User: The target is an ArsR family DNA-binding transcriptional regulator from Clostridiales Family XVII. Incertae Sedis.

Target sequence: MAEKTTETYALWADFWQALSHPIRLRVLETLRQHGELNVGQLVDRVGIGQGHLSNHLACLKNCGLVTTEAQGRYVYYRMADDRVPALLDLGEAIFSDHWAGVATCAVVSRPAVPNRE

Starting minibinder: SAQNDAELAELFHQMQELEREMQRFLRENPGFRREVALIQQLLDAVEALNNYAALPSDEDDDERDQRIRREIRRLLRRARRKFRRLQRKARQ

Here is the predicted structure of the unmutated complex.
């Protein structure tokens, strides 16, 4: 059996980091609901600017969570693997059972650099 | 225009081909992770420009679209050049 190296654990953690953003979770849920969508359709449904959305889509694609297909001038995004919905379901179930711990964990729930109104 | 659409699709296909080559290369040469990541940033910019060009705009501007395609081609050439250099380095 192959033993995991420190580098392998770091890369595996980086994979999970692709899921650790509210916008990327919303993109994945939107694709789950609608199947394939181009960037204009995603902008409309997620409600952020195209430049920011493209960065999140590139992150998801590069980490293997979404895939692309060009159809004419449009690029369509979809979930890359049938296991991704199941992964999201399991993660959500655990989160729903333990959200208070997540919300109060100093390491995980630390707010971003001050975002004052 | 149909010509503009066909050219954008071809450029996106070229980006995808290079991405696949780079991922295969990295599997065979994991020590080049940092270098491949830098080249991938160029391809992420290509994808963003392609998406920007594909959105409806308040007006159709052939000069704008041509400028965007020229920038995409420039980024792809630069990425391909850097990748070829990296492949040669790995063979040594």
């Amino acid at each position: 059996m192959a033993e995991k190296t420190t580098e392998t654990y770091a890369l595996w953690a980086d994979f999970w980091q692709a899921l650790s953003h509210p916008i990327r979770l919303r993109v994945l849920e939107t694709l789950r609901q609608h199947g394939e969508l181009n960037v204009g359709q995603l902008v409309d449904r997620v409600g952020i600017g195209q430049g920011h959305l493209s960065n999140h889509l590139a992150c998801l694609k590069n980490c293997g969570l979404v895939t692309t297909e060009a159809q004419g001038r449009y690029v369509y995004y979809r979930m890359a693997d049938d296991r991704v919905p199941a992964l999201l379901d399991l993660g959500e179930a655990i989160f729903s059972d333990h959200w208070a711990g997540v919300a109060t964990c100093a390491v995980v729930s630390r707010p971003a650099v001050p975002n004052r109104e | 225009s149909a010509q503009n659409d066909a050219e954008l699709a071809e450029l996106f296909h070229q980006m995808q081909e290079l991405e696949r080559e780079m991922q295969r290369f990295l599997r065979e040469n994991p020590g080049f992770r940092r270098e491949v990541a830098l080249i991938q940033q160029l391809l992420d910019a290509v994808e963003a420009l392609n998406n920007y060009a594909a959105l409806p705009s308040d007006e159709d501007d052939d000069e704008r679209d041509q400028r965007i395609r020229r920038e995409i081609r420039r980024l792809l050439r630069r990425a391909r050049r850097k990748f070829r250099r990296l492949q040669r380095k790995a063979r040594q």

All structures and binding outcomes here are computed, not measured.

The first variant is D5A+Y52F. Binder D5 forms a salt bridge with target R73, and binder Y52 grazes target Q50. Is predicted binding tightened or loosened?

Model: Loosened, by the look of it, so the starting design remains the reference, the best so far and the base for the next variant. A5 still touches R73 but cannot pair with its charge, while F52 still grazes Q50. The lost salt bridge is the likelier cause, though neither mutation is isolated.

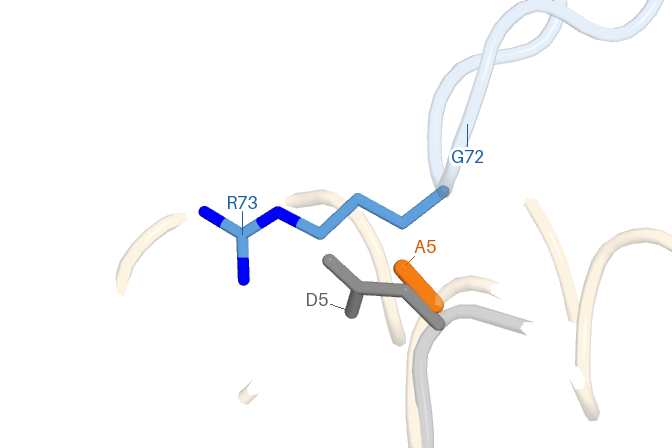
D5A beside target G72 and R73, with the old side chain gray, the new one orange and target residues blue. These views use one predicted model apiece and draw its polar contacts as dashes; the text follows the consensus of the predictions, so the two can differ.

User: Binder E19 pairs with target K61, and the backbone of binder A53 hydrogen-bonds to target R73. Does E19K+A53Q still hold on as well in the model?

Model: No, it is predicted to hold far less well. No reliable pose emerges, so the new contacts are unknown. A lysine facing K61 could turn attraction into repulsion, but A53Q may contribute too.

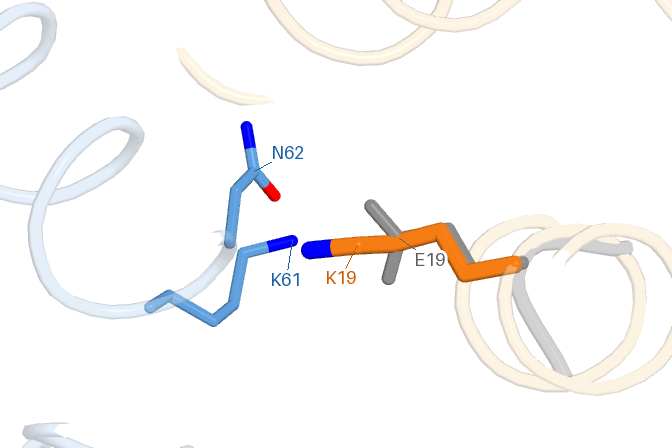
E19K, laid onto the earlier design's pose, near target K61 and N62.

User: Binder N51, in helix 2, rests against target V39 and hydrogen-bonds to target S54 and Y77. After N51D, does predicted binding go down?

Model: Yes, it goes down in the model. D51 keeps the same contacts, so they don't explain the drop. Partly burying a charge may cost more than burying a neutral amide.

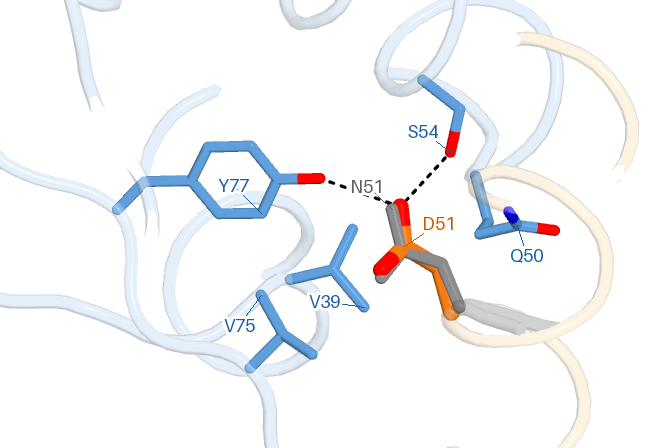
N51D among target V39, S54 and Y77.

User: Would N51H, replacing the same hydrogen-bonding asparagine, outcompete the reference?

Model: No, it would be expected to lose. H51 keeps both hydrogen bonds and lies against target V39, Q50, S54 and Y77, but the backbone of binder A48 loses its bond to Q50. The larger ring may crowd the site.

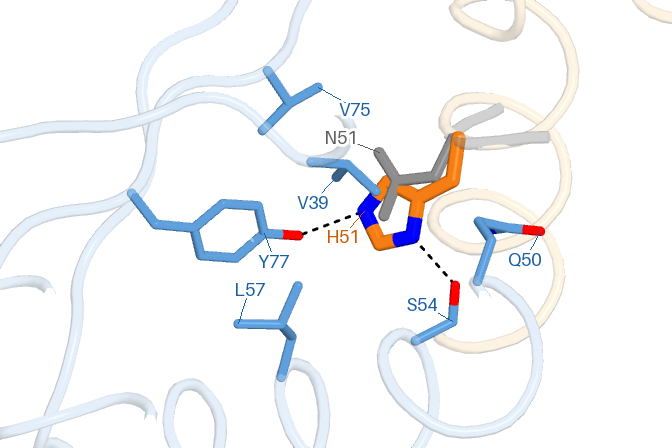
N51H among target V39, Q50, S54 and Y77.

User: Binder R33 touches target L11, while binder D44 touches target A58 and hydrogen-bonds to target N62. Would you expect R33K+D44E to loosen the hold?

Model: Yes, the predicted hold loosens greatly, and the pose is too uncertain to read contacts from. Both charges are preserved, which suggests that length or shape matters at one or both positions.

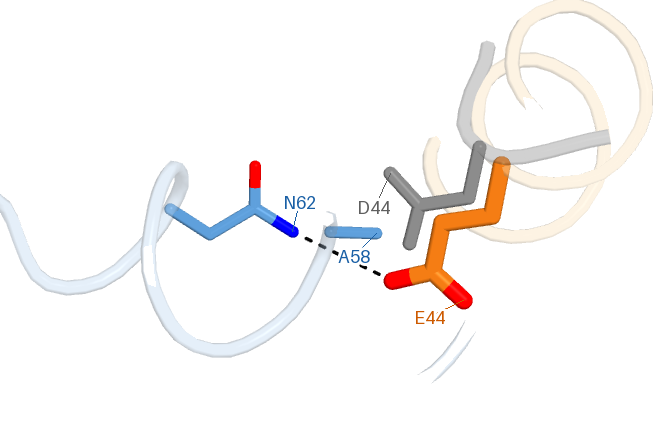
D44E beside target A58 and N62.

User: Does R33M+N51V, changing the binder residues that meet target L11 and the S54 and Y77 hydroxyls, leave predicted affinity intact?

Model: No, computed affinity drops sharply. M33 only skims target E7 and L11. V51 touches target V39 and Q50, but its side chain cannot hydrogen-bond, a plausible part of the cost. Binder D44 also loses target A58, and binder A48 its bond to Q50.

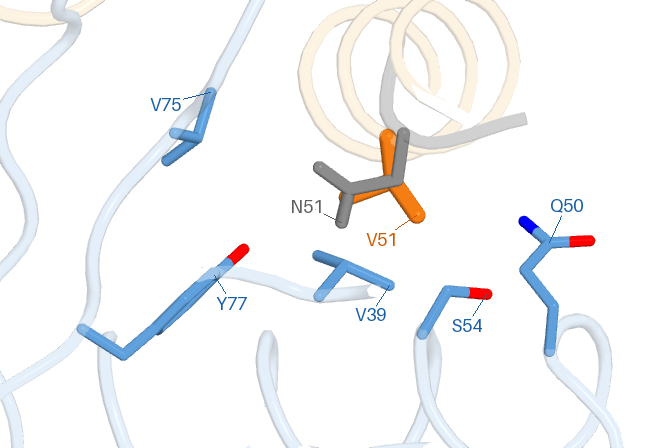
N51V among target V39, Q50, S54 and Y77.

User: Binder A54, at the end of helix 2, leans on target Y74. With A54G, is modelled binding tightened or loosened?

Model: Tightened, going by the prediction, and this becomes the reference. G54 hardly reaches target R73 and Y74, but binder A9 now meets target G72. Removing the methyl group may let the binder settle differently against that loop.

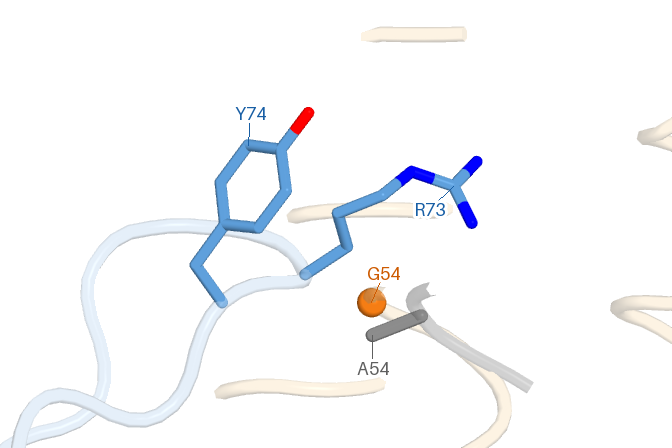
A54G beside target R73 and Y74.

User: Binder R85, in helix 3, has no consistent target contact. Is R85E predicted to hold on as well as before?

Model: Yes, about as well in the model. E85 also makes no lasting contact, which probably explains why the charge reversal is tolerated. It is not carried forward.

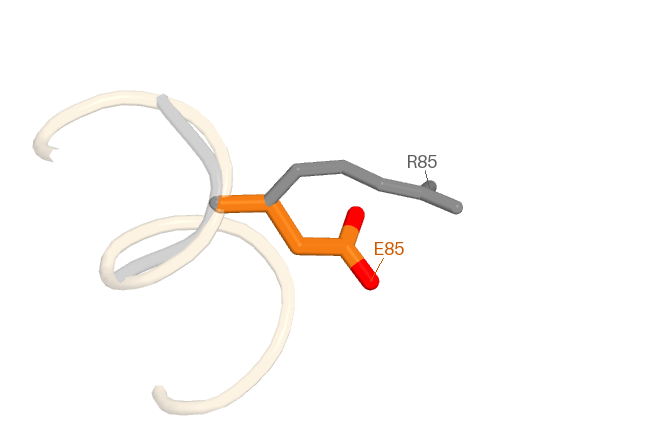
R85E, with no target residue close enough to draw.

User: Binder L8, in helix 1, lies against target R73, while binder L42 has no stable partner on the target. After L8F+L42E, does predicted binding fall?

Model: No, it is predicted to rise, and both mutations join the reference. F8 still lies against R73, and E42 stays out of contact. An aromatic ring may suit arginine's flat, charged group better, but the two effects cannot be separated.

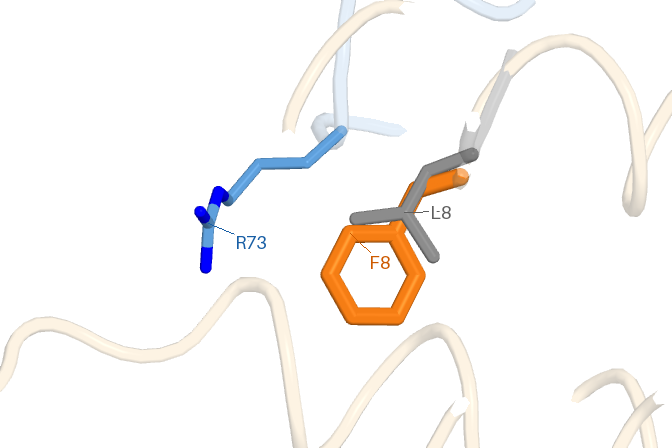
L8F beside target R73.

User: Binder N50 only brushes target R73 and V75, and binder R78 makes no regular contact. Would N50F+R78E outcompete the reference?

Model: Yes, the prediction suggests it would, so both are kept. F50 sits on target V75, while E78 finds no partner. Binder Q16 gains a bond to the backbone of target T68 and binder N51 reaches target Q50, though binder Q40 loses its bond to target N62. Covering the hydrophobic valine plausibly helps, but R78E may share the credit.

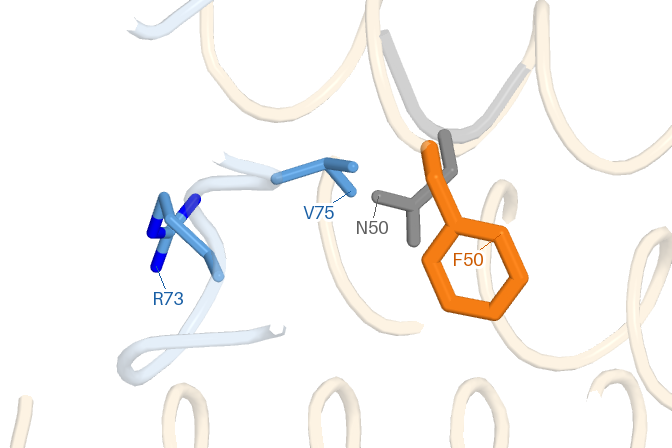
N50F beside target R73 and V75.

User: Binder D5 now touches target G72 besides pairing with R73, and binder Q16 hydrogen-bonds to target T68. Would you expect D5Q+Q16H to loosen the hold?

Model: Yes, the modelled hold loosens. Q5 touches G72 and R73 but trades the salt bridge for a bond to R73's backbone, and H16 scarcely reaches T68. Binder F12 gains target E69, while binder A9 leaves G72. The lost polar pairings probably outweigh the gains.

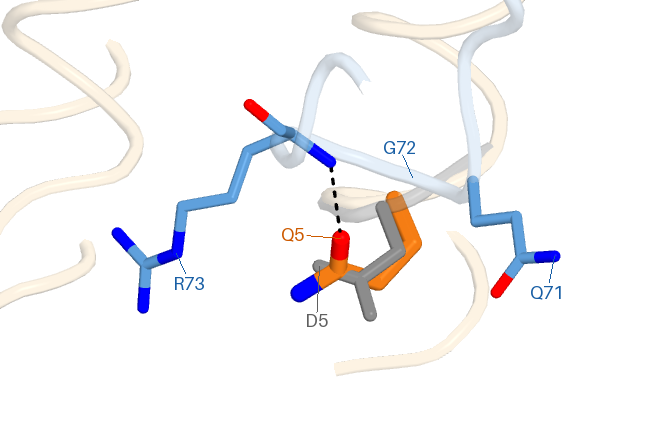
D5Q beside target Q71, G72 and R73.

User: Binder L43 has no persistent contact, and binder A48 bonds to target Q50 through its backbone. Does L43W+A48G leave computed affinity intact?

Model: No, predicted affinity falls steeply. W43 just grazes target K61, and G48 keeps the backbone bond. Binder F12 loses its packing and Q16 a hydrogen bond at target T68, and binder D44 leaves target A58. Tryptophan's bulk or glycine's flexibility within helix 2 might shift the helices.

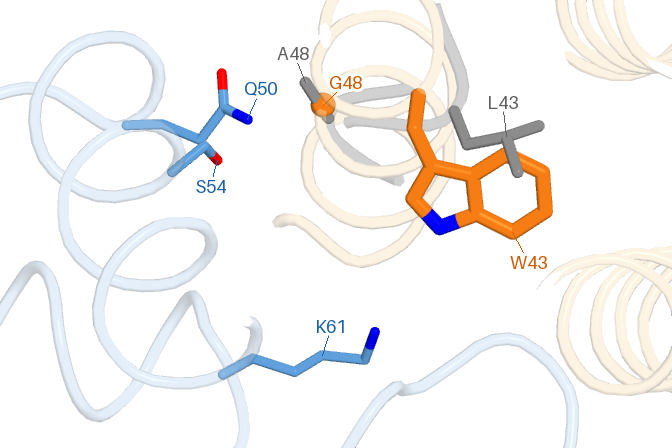
A48G and L43W near target Q50, S54 and K61.

User: Binder F12 covers target T68, A70 and V75, and binder D44 meets target A58 and N62. With F12W+D44E, is predicted binding tightened or loosened?

Model: Much loosened, according to the model. Both new residues keep those partners, but hydrogen bonds vanish between binder Q16 and the T68 backbone and between binder E47 and target Y77. Larger side chains may push their neighbours out of reach. Both variants containing D44E fare badly, though neither isolates it.

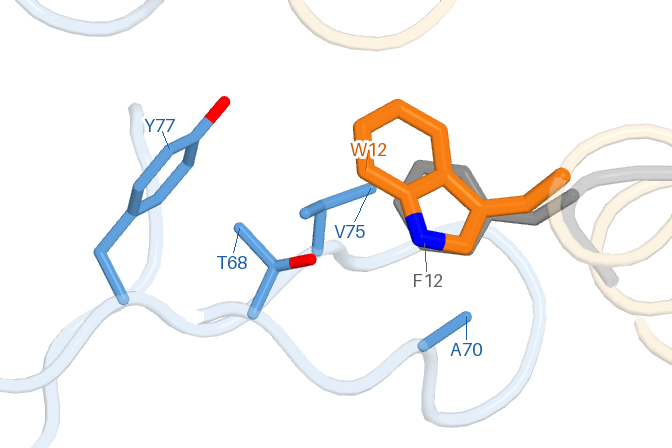
F12W beside target T68, A70, V75 and Y77.

User: Binder N51 bonds to target S54 and Y77, and binder Y52 skims target Q50. Is N51T+Y52A expected to hold on as well as the reference?

Model: No, its predicted hold is far weaker. T51 touches target V39 and Q50 but makes neither hydrogen bond, probably because threonine is too short. A52 still skims Q50, though removing the ring may carry its own cost.

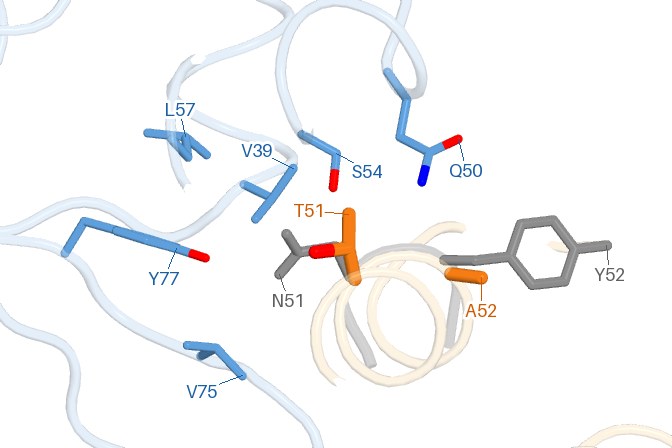
N51T and Y52A near target V39, Q50, S54 and Y77.

User: Binder L55, in a loop, rests on target Q50, and binder D65, in helix 3, forms a salt bridge with target R73. After L55F+D65P, does modelled binding go down?

Model: Yes, a large drop is predicted. F55 spreads over target G40, V43 and Q50, but binder A48 loses its bond and N51 its packing at Q50. P65 gives up the salt bridge, and binder A9 leaves target G72. Crowding by the ring, the missing charge or a proline-distorted helix could each be responsible.

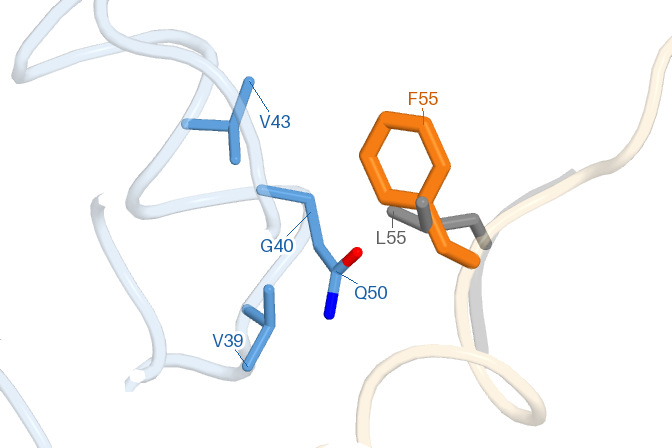
L55F beside target G40, V43 and Q50.

User: Binder R33 now only brushes target L11 and D14, while binder N51 retains its bonds to target S54 and Y77. Would R33E+N51L outcompete the reference?

Model: No, it is predicted to lose by a wide margin. E33 has no lasting contact. L51 nestles among target V39, Q50, S54, V75 and Y77 without hydrogen bonds. Extra packing seems a poor substitute for partnering the hydroxyls, although R33E may also matter.

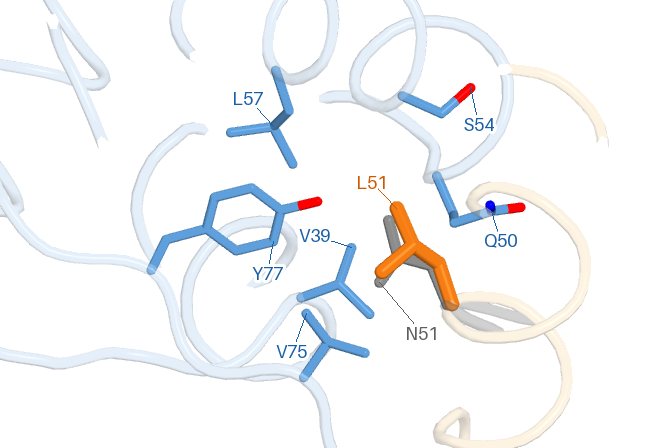
N51L among target V39, Q50, S54, V75 and Y77.

User: Binder Q40 lies against target N62, and binder L55 against target Q50. Would you expect Q40Y+L55K to loosen the hold?

Model: Yes, the computed hold loosens greatly. Y40 hardly meets N62. K55 still touches Q50, but the Q50 contacts of binder A48 and N51 disappear, as does a bond from binder Q16 to target T68. Both variants replacing L55 lose those Q50 contacts, hinting that leucine helps organise this corner.

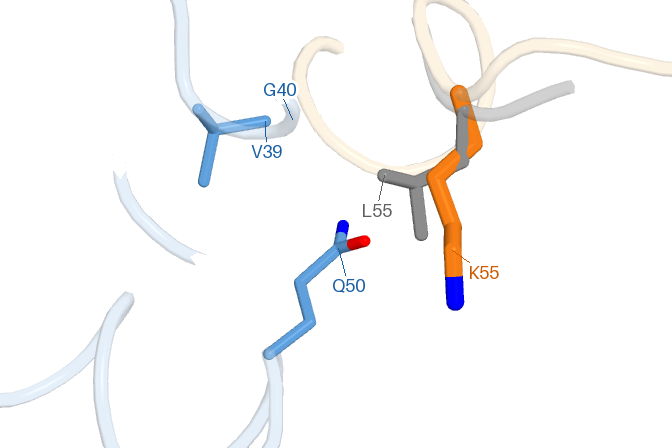
L55K beside target V39, G40 and Q50.

User: Binder N51 bonds to target S54 and Y77, and binder G54 grazes target R73 and Y74. Does N51D+G54Q leave predicted affinity intact?

Model: Yes, computed affinity is about level, and the reference stays. D51 keeps asparagine's contacts, while Q54 touches target V39, R73 and Y74 and bonds to V39's backbone. Since N51D alone does worse in the starting design, Q54 may be compensating, though the background also differs.

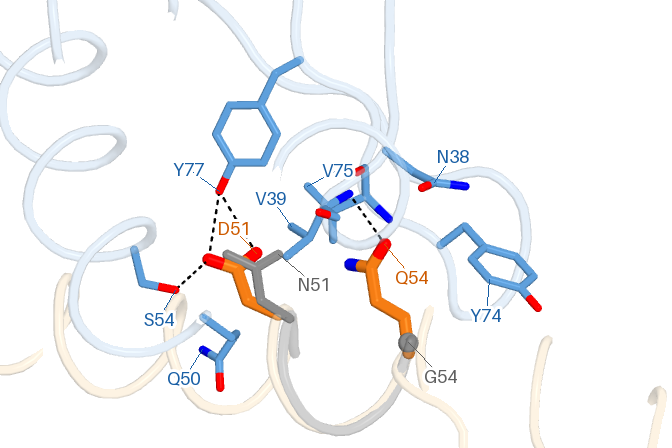
N51D and G54Q near target V39, S54, Y74 and Y77.

User: Which design is best overall, and what does this target want from a binder?

Model: The best carries L8F+L42E+N50F+A54G+R78E. It has a confidently modelled interface and is predicted to bind far better than the start.

Final sequence: SAQNDAEFAELFHQMQELEREMQRFLRENPGFRREVALIQQELDAVEALFNYAGLPSDEDDDERDQRIRREIRRLLREARRKFRRLQRKARQ

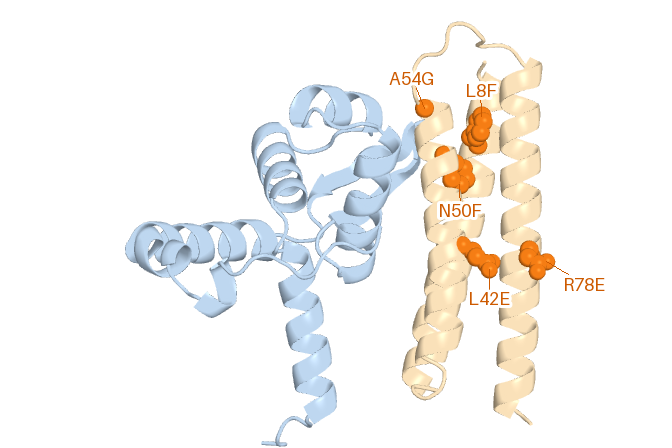
The final complex, with the target pale blue, the binder pale orange and side chains that differ from the start as orange spheres.

The predictions favor surrounding target R73 with acids at binder positions 5 and 65 and, probably, an aromatic ring at 8. They favor phenylalanines at binder 12 and 50 over target V75, glutamine at 16 for target T68, glutamates at 19 and 47 for target K61, and aspartate at 44 for target A58 and N62. Binder 51 does best as asparagine, compact, neutral and able to bond to target S54 and Y77. Nearby, leucine suits binder 55, and glycine at 54 is the only gain traced to a single mutation.

The predictions argue against hydrophobic residues at binder 51, a positive charge facing target K61, added bulk at binder 12, 44 or 55, and glycine at 48 or proline at 65. These warnings come from paired mutations, so the blame on any one residue is tentative. Throughout, extra contacts tend not to pay when they cost existing hydrogen bonds or salt bridges.